Biochemist: The target is a STAS domain-containing protein from Wolinella succinogenes: MFVFIPSKTKGKKVMEIELTRRGSDVLAEISGVIKGNVDSEKFKKAIDECGEITRLEIIIKESFSITSTIIGYLNKKSAIKKVRVLLSIRDKRLYDLLDELNLLESFNVTLIQ

The starting design is a 66-residue minibinder: DDAIERYAAELYREGESDLFYFAAQVMSRPGRRKIRRLEELIRAVERGELTPEEAADAFLEFLASR

Structure prediction before any mutation:
């Protein structure tokens, strides 16, 4: 009798982005895990293709991590482009990381259930 | 601190503006442990052991591991 041993039981989902646009207000719903350069470029391209944005709401549904490039991109949008960034996060570890970076106020971060 | 500031300015001049704004955020609330770690990572970039993005992401991992 062969014993089945699962190879990787803790899988990371590929990051996907669903955009909803109303004029210059953009909602980005992110599923999966934000892990590396490919994810950062996918995110930036999706947001850049929306054109003018005055309000950018981002919901990170499950990722426990984020890239430095995405943080810097959002910080540039908020500080220089005057885009109002709102960030909703389900994973407490990611919320605490953003708190450590002093970004909770800048990104209007909310921990959601 | 001075090494980190020079590195950030170089990132901006080279068109790495996203990483420049990340570095600026880290510098807004410096701590001795954070500064020491970031300097180690910058030296690794200077030695060709890491890219700037890899160094910045390693710094995020350091913060998350507390």
């Amino acid at each position: 009798m062969f014993v089945f041993i699962p190879s990787k039981t803790k899988g990371k989902k590929v990051m996907e982005i669903e955009l909803t646009r109303r004029g210059s207000d953009v909602l980005a719903e992110i599923s999966g895990v934000i892990k590396g350069n490919v994810d950062s470029e996918k995110f930036k391209k999706a947001i850049d293709e929306c054109g003018e944005i005055t309000r950018l709401e981002i919901i990170i549904k499950e990722s426990f991590s984020i890239t430095s490039t995405i943080i810097g991109y959002l910080n540039k949008k908020s500080a220089i482009k005057k885009v109002r960034v709102l960030l909703s996060i389900r994973d407490k570890r990611l919320y605490d990381l953003l708190d450590e970076l002093n970004l909770l106020e800048s990104f209007n971060v909310t921990l959601i259930q | 601190d001075d090494a980190i500031e020079r590195y950030a300015a170089e990132l901006y001049r080279e068109g790495e503006s996203d990483l420049f704004y990340f570095a600026a955020q880290v510098m807004s609330r410096p701590g001795r442990r954070k500064i020491r770690r970031l300097e180690e990572l910058i030296r690794a970039v200077e030695r060709g052991e890491l890219t700037p993005e890899e160094a910045a992401d390693a710094f995020l991992e350091f913060l998350a591991s507390r």

How does it sit?

Structural biologist: Its second and third helices lie across two largely helical stretches of the target, around S68 to I80 and L97 to L103. All the structures and binding outcomes we discuss are computed, not measured.

Biochemist: What about F22→N with R66→H? Binder F22 rests on target S68 and I71, and R66 forms a salt bridge with target E100.

Structural biologist: Predicted affinity falls sharply, and no reliable pose emerges. Losing either the aromatic packing or the charge pair could be responsible.

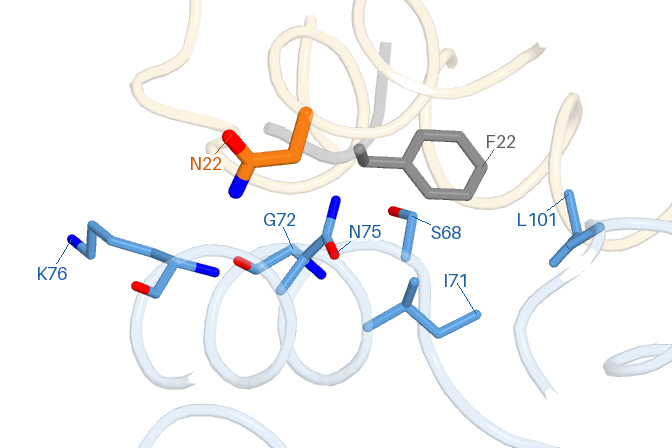
F22→N laid onto the earlier pose near target S68 and I71, with the old side chain gray, the new orange and target residues blue. Here and below, any dashes link polar atoms that lie close in one sampled model; the text counts only contacts that most of the models share.

Biochemist: And Q25→H? The glutamine hydrogen-bonds to target N75 and the L101 and N102 backbones, and touches L103.

Structural biologist: Predicted affinity rises greatly, making this the current lead. Histidine keeps the L101 bond and L103 contact, while binder L60 shifts from target L97 to L101. Hydrogen bonds are lost, so perhaps the more rigid ring simply fits better.

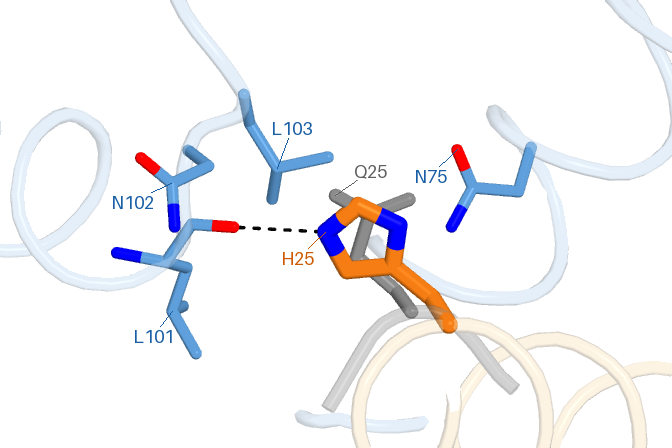
Q25→H beside target N75, L101, N102 and L103.

Biochemist: S17 hydrogen-bonds to target K76. What does S17→E do?

Structural biologist: Predicted affinity falls steeply. Glutamate makes a salt bridge with K76, but binder D18 loses its own. A longer, charged side chain may be awkward beside that aspartate.

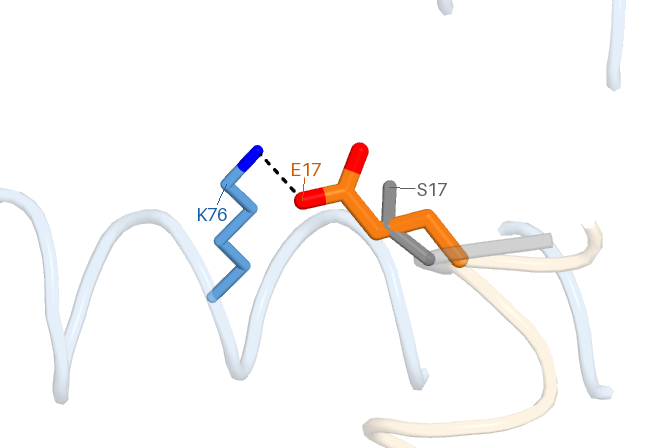
S17→E beside target K76.

Biochemist: How about D18→S, E53→L and R66→L? On the target, D18 pairs with K44 and K76, E53 meets N37 and T69, and R66 pairs with E100.

Structural biologist: There is a large fall in predicted affinity, with no dependable placement. Stripping away the charge pairs may explain it, though the edits can't be separated.

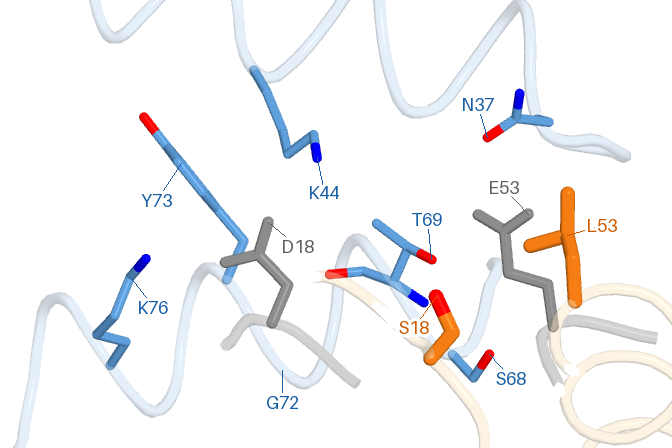
D18→S and E53→L laid onto the earlier pose near target N37, K44, T69 and K76.

Biochemist: And S17→E with A64→Q? The serine bonds to target K76, and the alanine grazes target L97.

Structural biologist: Predicted affinity falls sharply. Q64 lies against L97 and bonds to the backbone of target F64, while binder D18 again loses K76. S17→E alone could account for the fall.

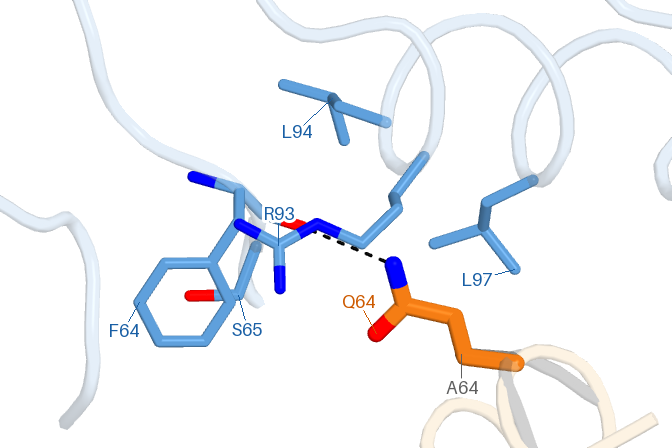
A64→Q near target F64 and L97.

Biochemist: What of F22→I, R29→H and E53→A? Their target partners are S68 and I71 for F22, N102 for R29, and N37 and T69 for E53.

Structural biologist: Predicted affinity falls a long way, and the binder shifts. I22 has no lasting contact, H29 only brushes N102, and A53's backbone bonds to S68. The phenyl ring may be an anchor, but this variant doesn't isolate it.

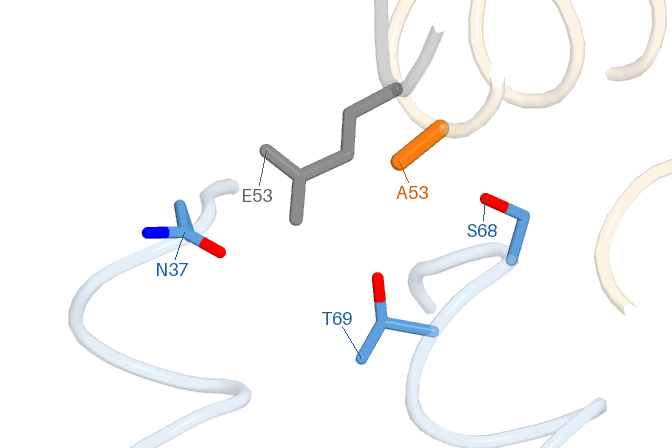
E53→A near target N37, S68 and T69.

Biochemist: Suppose E53→A comes with A64→Q. E53 touches target N37 and bonds to T69, while A64 skims target L97.

Structural biologist: Predicted affinity rises, and both edits join the current lead. A53 just reaches target S68, and Q64 adds L97 packing and a bond to the target's F64 backbone. That may outweigh the lost contacts, though neither edit earns sole credit.

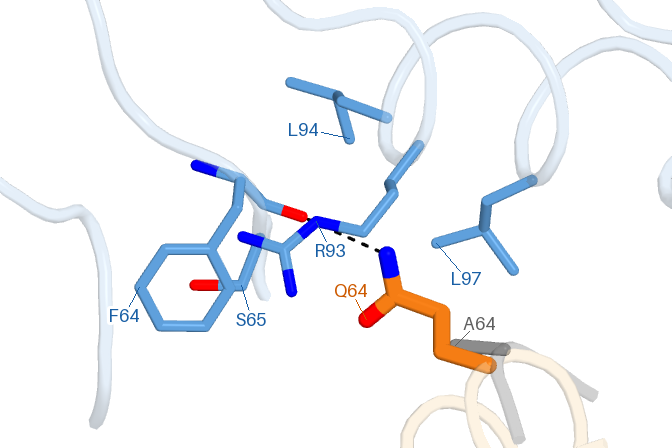
A64→Q near target F64 and L97.

Biochemist: Y21 lies over target G72, K76 and I80. What happens with Y21→F?

Structural biologist: Predicted affinity holds about level, so the current lead stays. Phenylalanine keeps those contacts and adds target N75, suggesting the hydroxyl is dispensable.

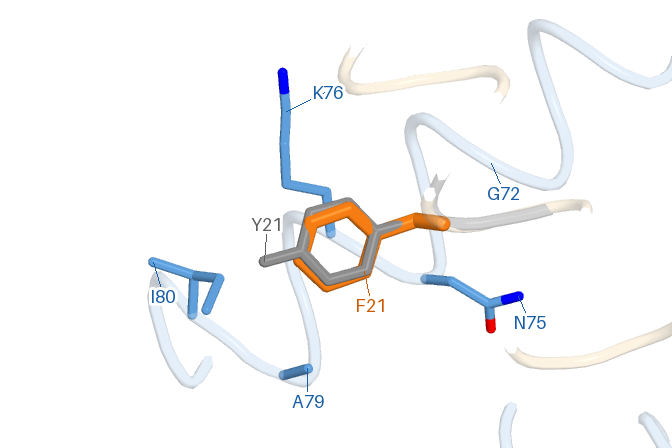
Y21→F against target G72, N75, K76 and I80.

Biochemist: And S17→E alone on this lead, where the serine still bonds to target K76?

Structural biologist: Predicted affinity falls heavily, despite a new salt bridge to K76. The contacts alone don't explain it.

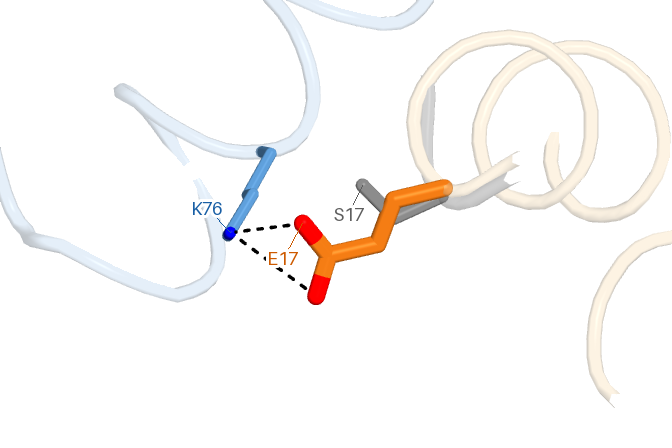
S17→E beside target K76.

Biochemist: What if S17→E accompanies Y21→F and L63→I? S17 and Y21 meet the target around K76, and L63 rests on its L97 and L101.

Structural biologist: Again predicted affinity falls sharply. E17 pairs with K76, F21 keeps the tyrosine's contacts, and I63 trades target L101 for E100. Given its showing alone, S17→E is the likely cause.

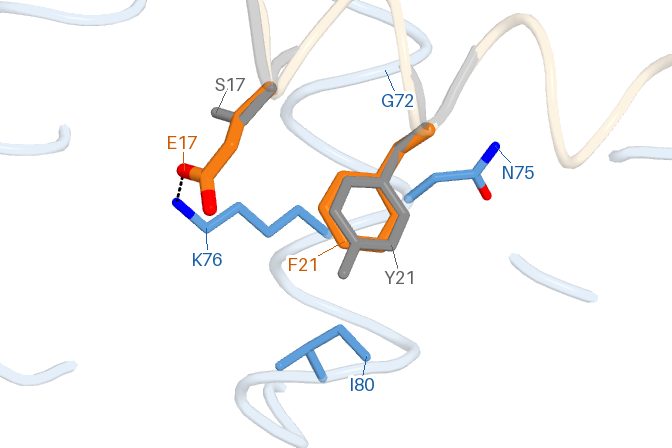
Y21→F and S17→E near target G72, K76 and I80.

Biochemist: How about D18→K, L19→F and Q64→N? On the target, D18 meets K44 and Y73, L19 meets S68, and Q64 meets F64 and L97.

Structural biologist: Predicted affinity falls steeply and the pose moves. K18 and F19 find no stable partners, while N64 keeps the F64 bond and bonds through its backbone to target R93. Repulsion between K18 and the target's lysines plausibly contributes.

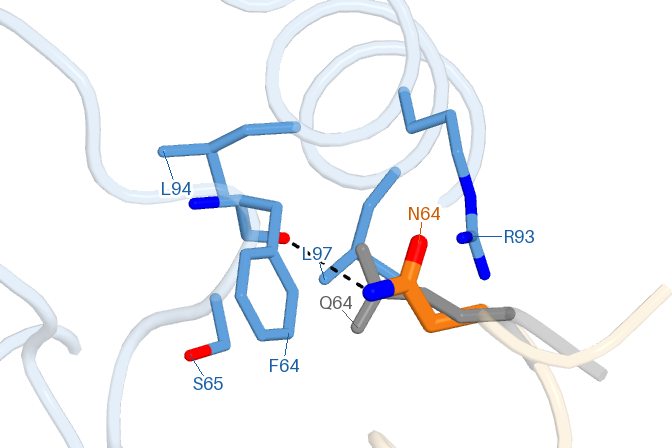
Q64→N near target F64, R93 and L97.

Biochemist: And L19→I, L63→W and R66→I? L19 touches target S68, L63 touches target L97 and L101, and R66 pairs with target E100.

Structural biologist: The fall in predicted affinity is large. Without a trustworthy pose, crowding by tryptophan is only one possible cause.

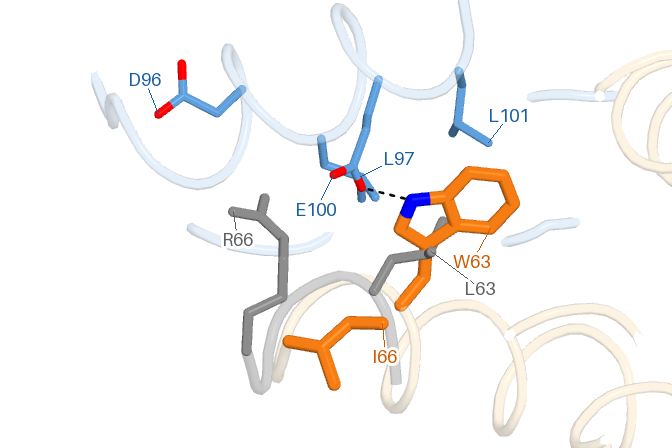
L63→W and R66→I near target L97, E100 and L101.

Biochemist: What about A56→Q with L63→F? A56 grazes target S68, and L63 sits against target L97 and L101.

Structural biologist: Predicted affinity falls greatly, leaving the placement uncertain. Both edits add bulk where there may be little room.

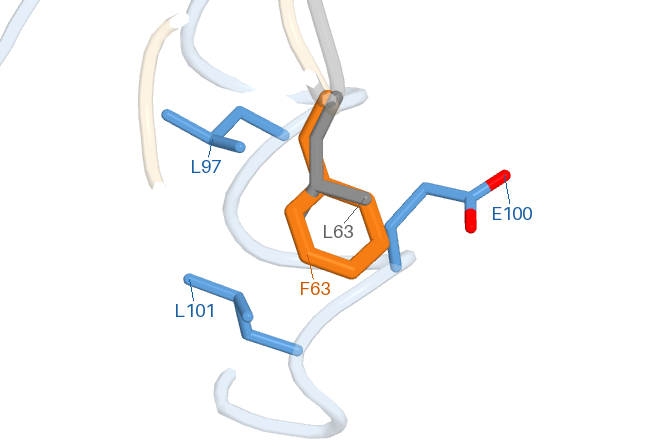
L63→F near target L97, E100 and L101.

Biochemist: What does L19→I do alone, given the leucine's contact with target S68?

Structural biologist: Predicted affinity falls sharply, although isoleucine touches both S68 and T69. The contacts don't explain that; leucine's particular shape may matter.

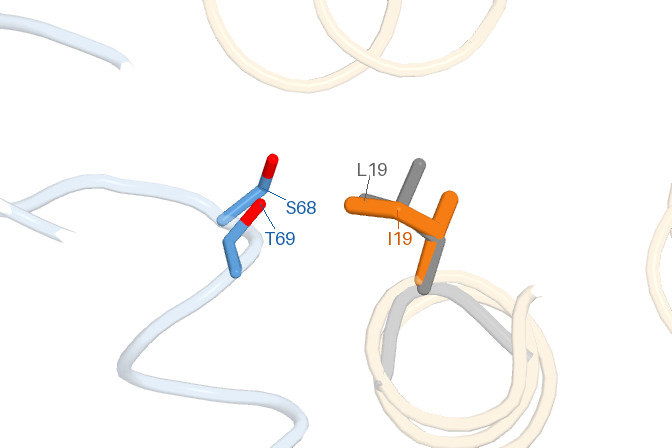
L19→I beside target S68 and T69.

Biochemist: D18 pairs with target K44 and leans on Y73. And D18→Y?

Structural biologist: Predicted affinity falls a long way. Tyrosine lies on target S68, T69 and G72 instead, and binder S17 loses its bond to target K76. This lysine-flanked spot probably prefers a compact acid.

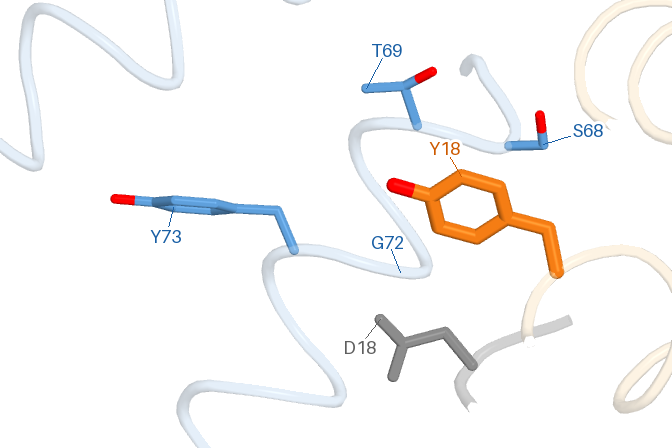
D18→Y near target S68, T69, G72 and Y73, with the old binder laid onto the new pose.

Biochemist: How do F22→W, D57→E and L63→W fare? On the target, F22 touches S68 and I71, D57 touches T67 and hydrogen-bonds to S68, and L63 touches L97 and L101.

Structural biologist: Predicted affinity falls heavily, with no convincing pose. Every edit enlarges a side chain, which may hold the helices off the target.

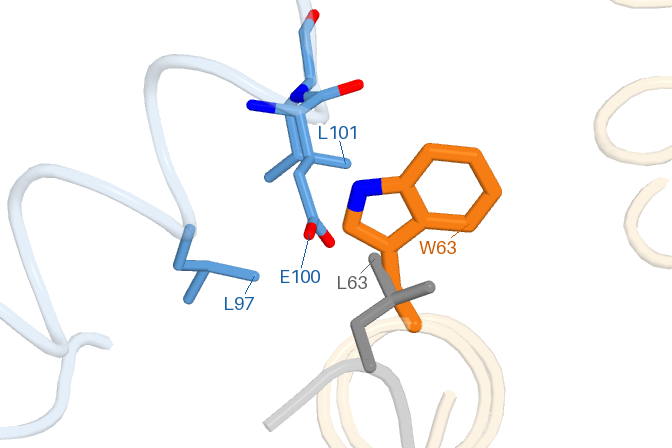
L63→W near target L97, E100 and L101.

Biochemist: And L19→A, at the leucine touching target S68?

Structural biologist: Predicted affinity falls steeply. Alanine makes no consistent contact and is probably too short.

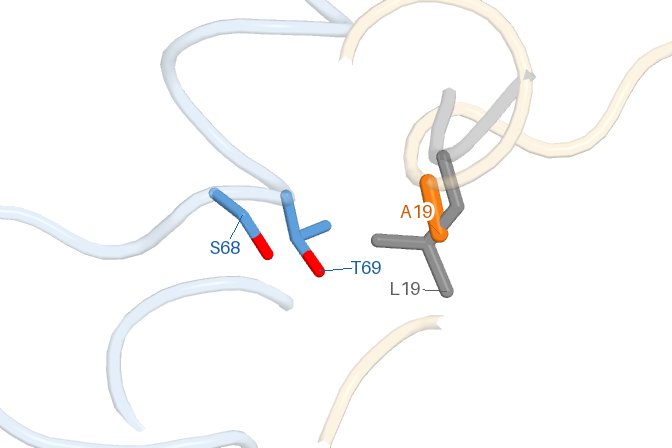
L19→A beside target S68 and T69.

Biochemist: What about Y21→F, K34→Y and L63→I? On the target, Y21 covers G72, K76 and I80, K34 pairs with E100, and L63 meets L97 and L101.

Structural biologist: Predicted affinity rises, and this becomes the current lead. F21 adds target N75, Y34 lies against and hydrogen-bonds to E100, and I63 touches L97 and E100. Binder R33 takes over the salt bridge. Since Y21→F alone changes little, the rearrangement around E100 may supply the gain.

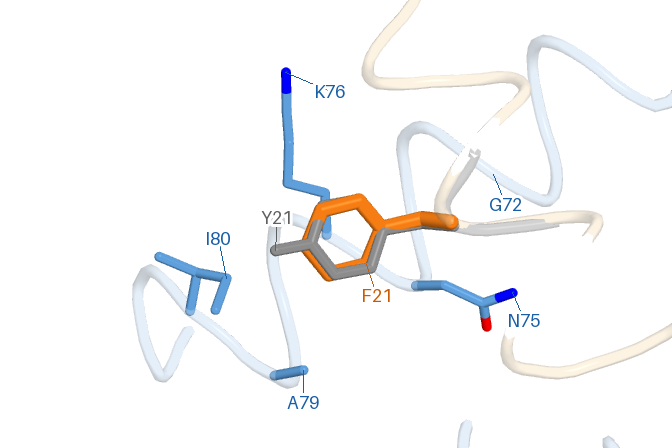
Y21→F against target G72, N75, K76 and I80.

Biochemist: And S17→E, Y34→Q and E54→Q? S17 bonds to target K76, Y34 to target E100, and E54 has no regular partner.

Structural biologist: Predicted affinity falls. E17 takes the K76 salt bridge from binder D18, Q34 hardly reaches E100, and Q54 stays unengaged. Both S17→E and the lost ring could contribute.

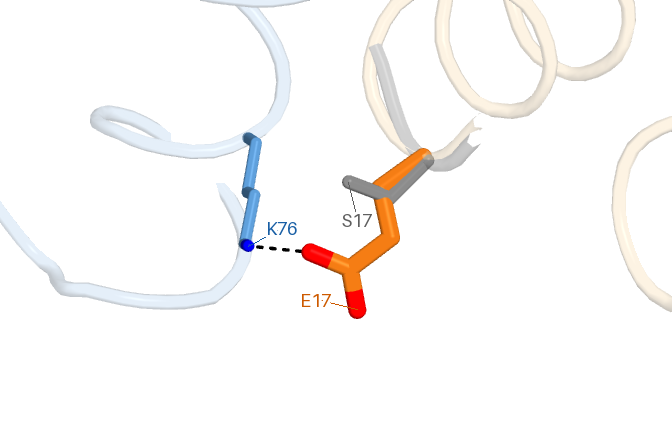
S17→E beside target K76.

Biochemist: Which design is best overall?

Structural biologist: The one carrying Y21→F, Q25→H, K34→Y, E53→A, L63→I and A64→Q, with a confidently modelled interface and predicted affinity far above the start: DDAIERYAAELYREGESDLFFFAAHVMSRPGRRYIRRLEELIRAVERGELTPAEAADAFLEFIQSR

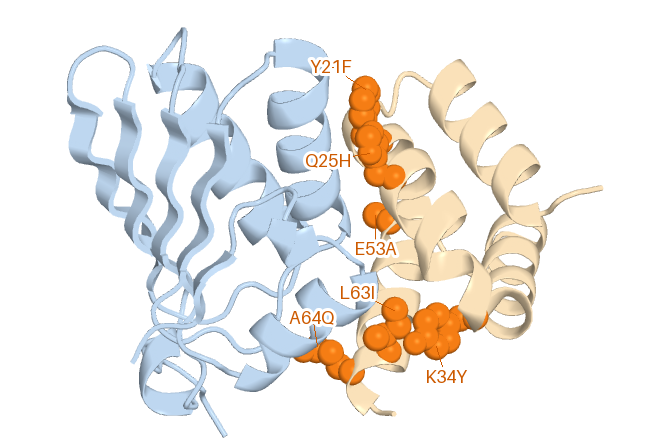
The whole final complex, target pale blue and binder pale orange, with side chains that differ from the start as orange spheres.

Biochemist: So what does this target want from a binder?

Structural biologist: Judging by single edits, the predictions favor a small, neutral S17 and an acidic D18 facing target K76 and K44, leucine at 19 against target S68, an aromatic ring at 21 over target G72 and I80, and histidine at 25, which ends up against target N75.

Combined edits give less certain support to F22 on target I71, a short acid at 57 bonding to target S68, an aliphatic residue at 63 on target L97, Q64 reaching the target's F64 backbone, and Y34 with R33 around target E100. Binder V26, P30 and L60 add nonpolar packing, though no variant probes them.

The predictions disfavor glutamate at 17, losing the acid at 18, replacing the leucine at 19 and, more tentatively, swapping F22 or putting large aromatics at 63. An added contact, even a salt bridge, doesn't guarantee higher predicted affinity.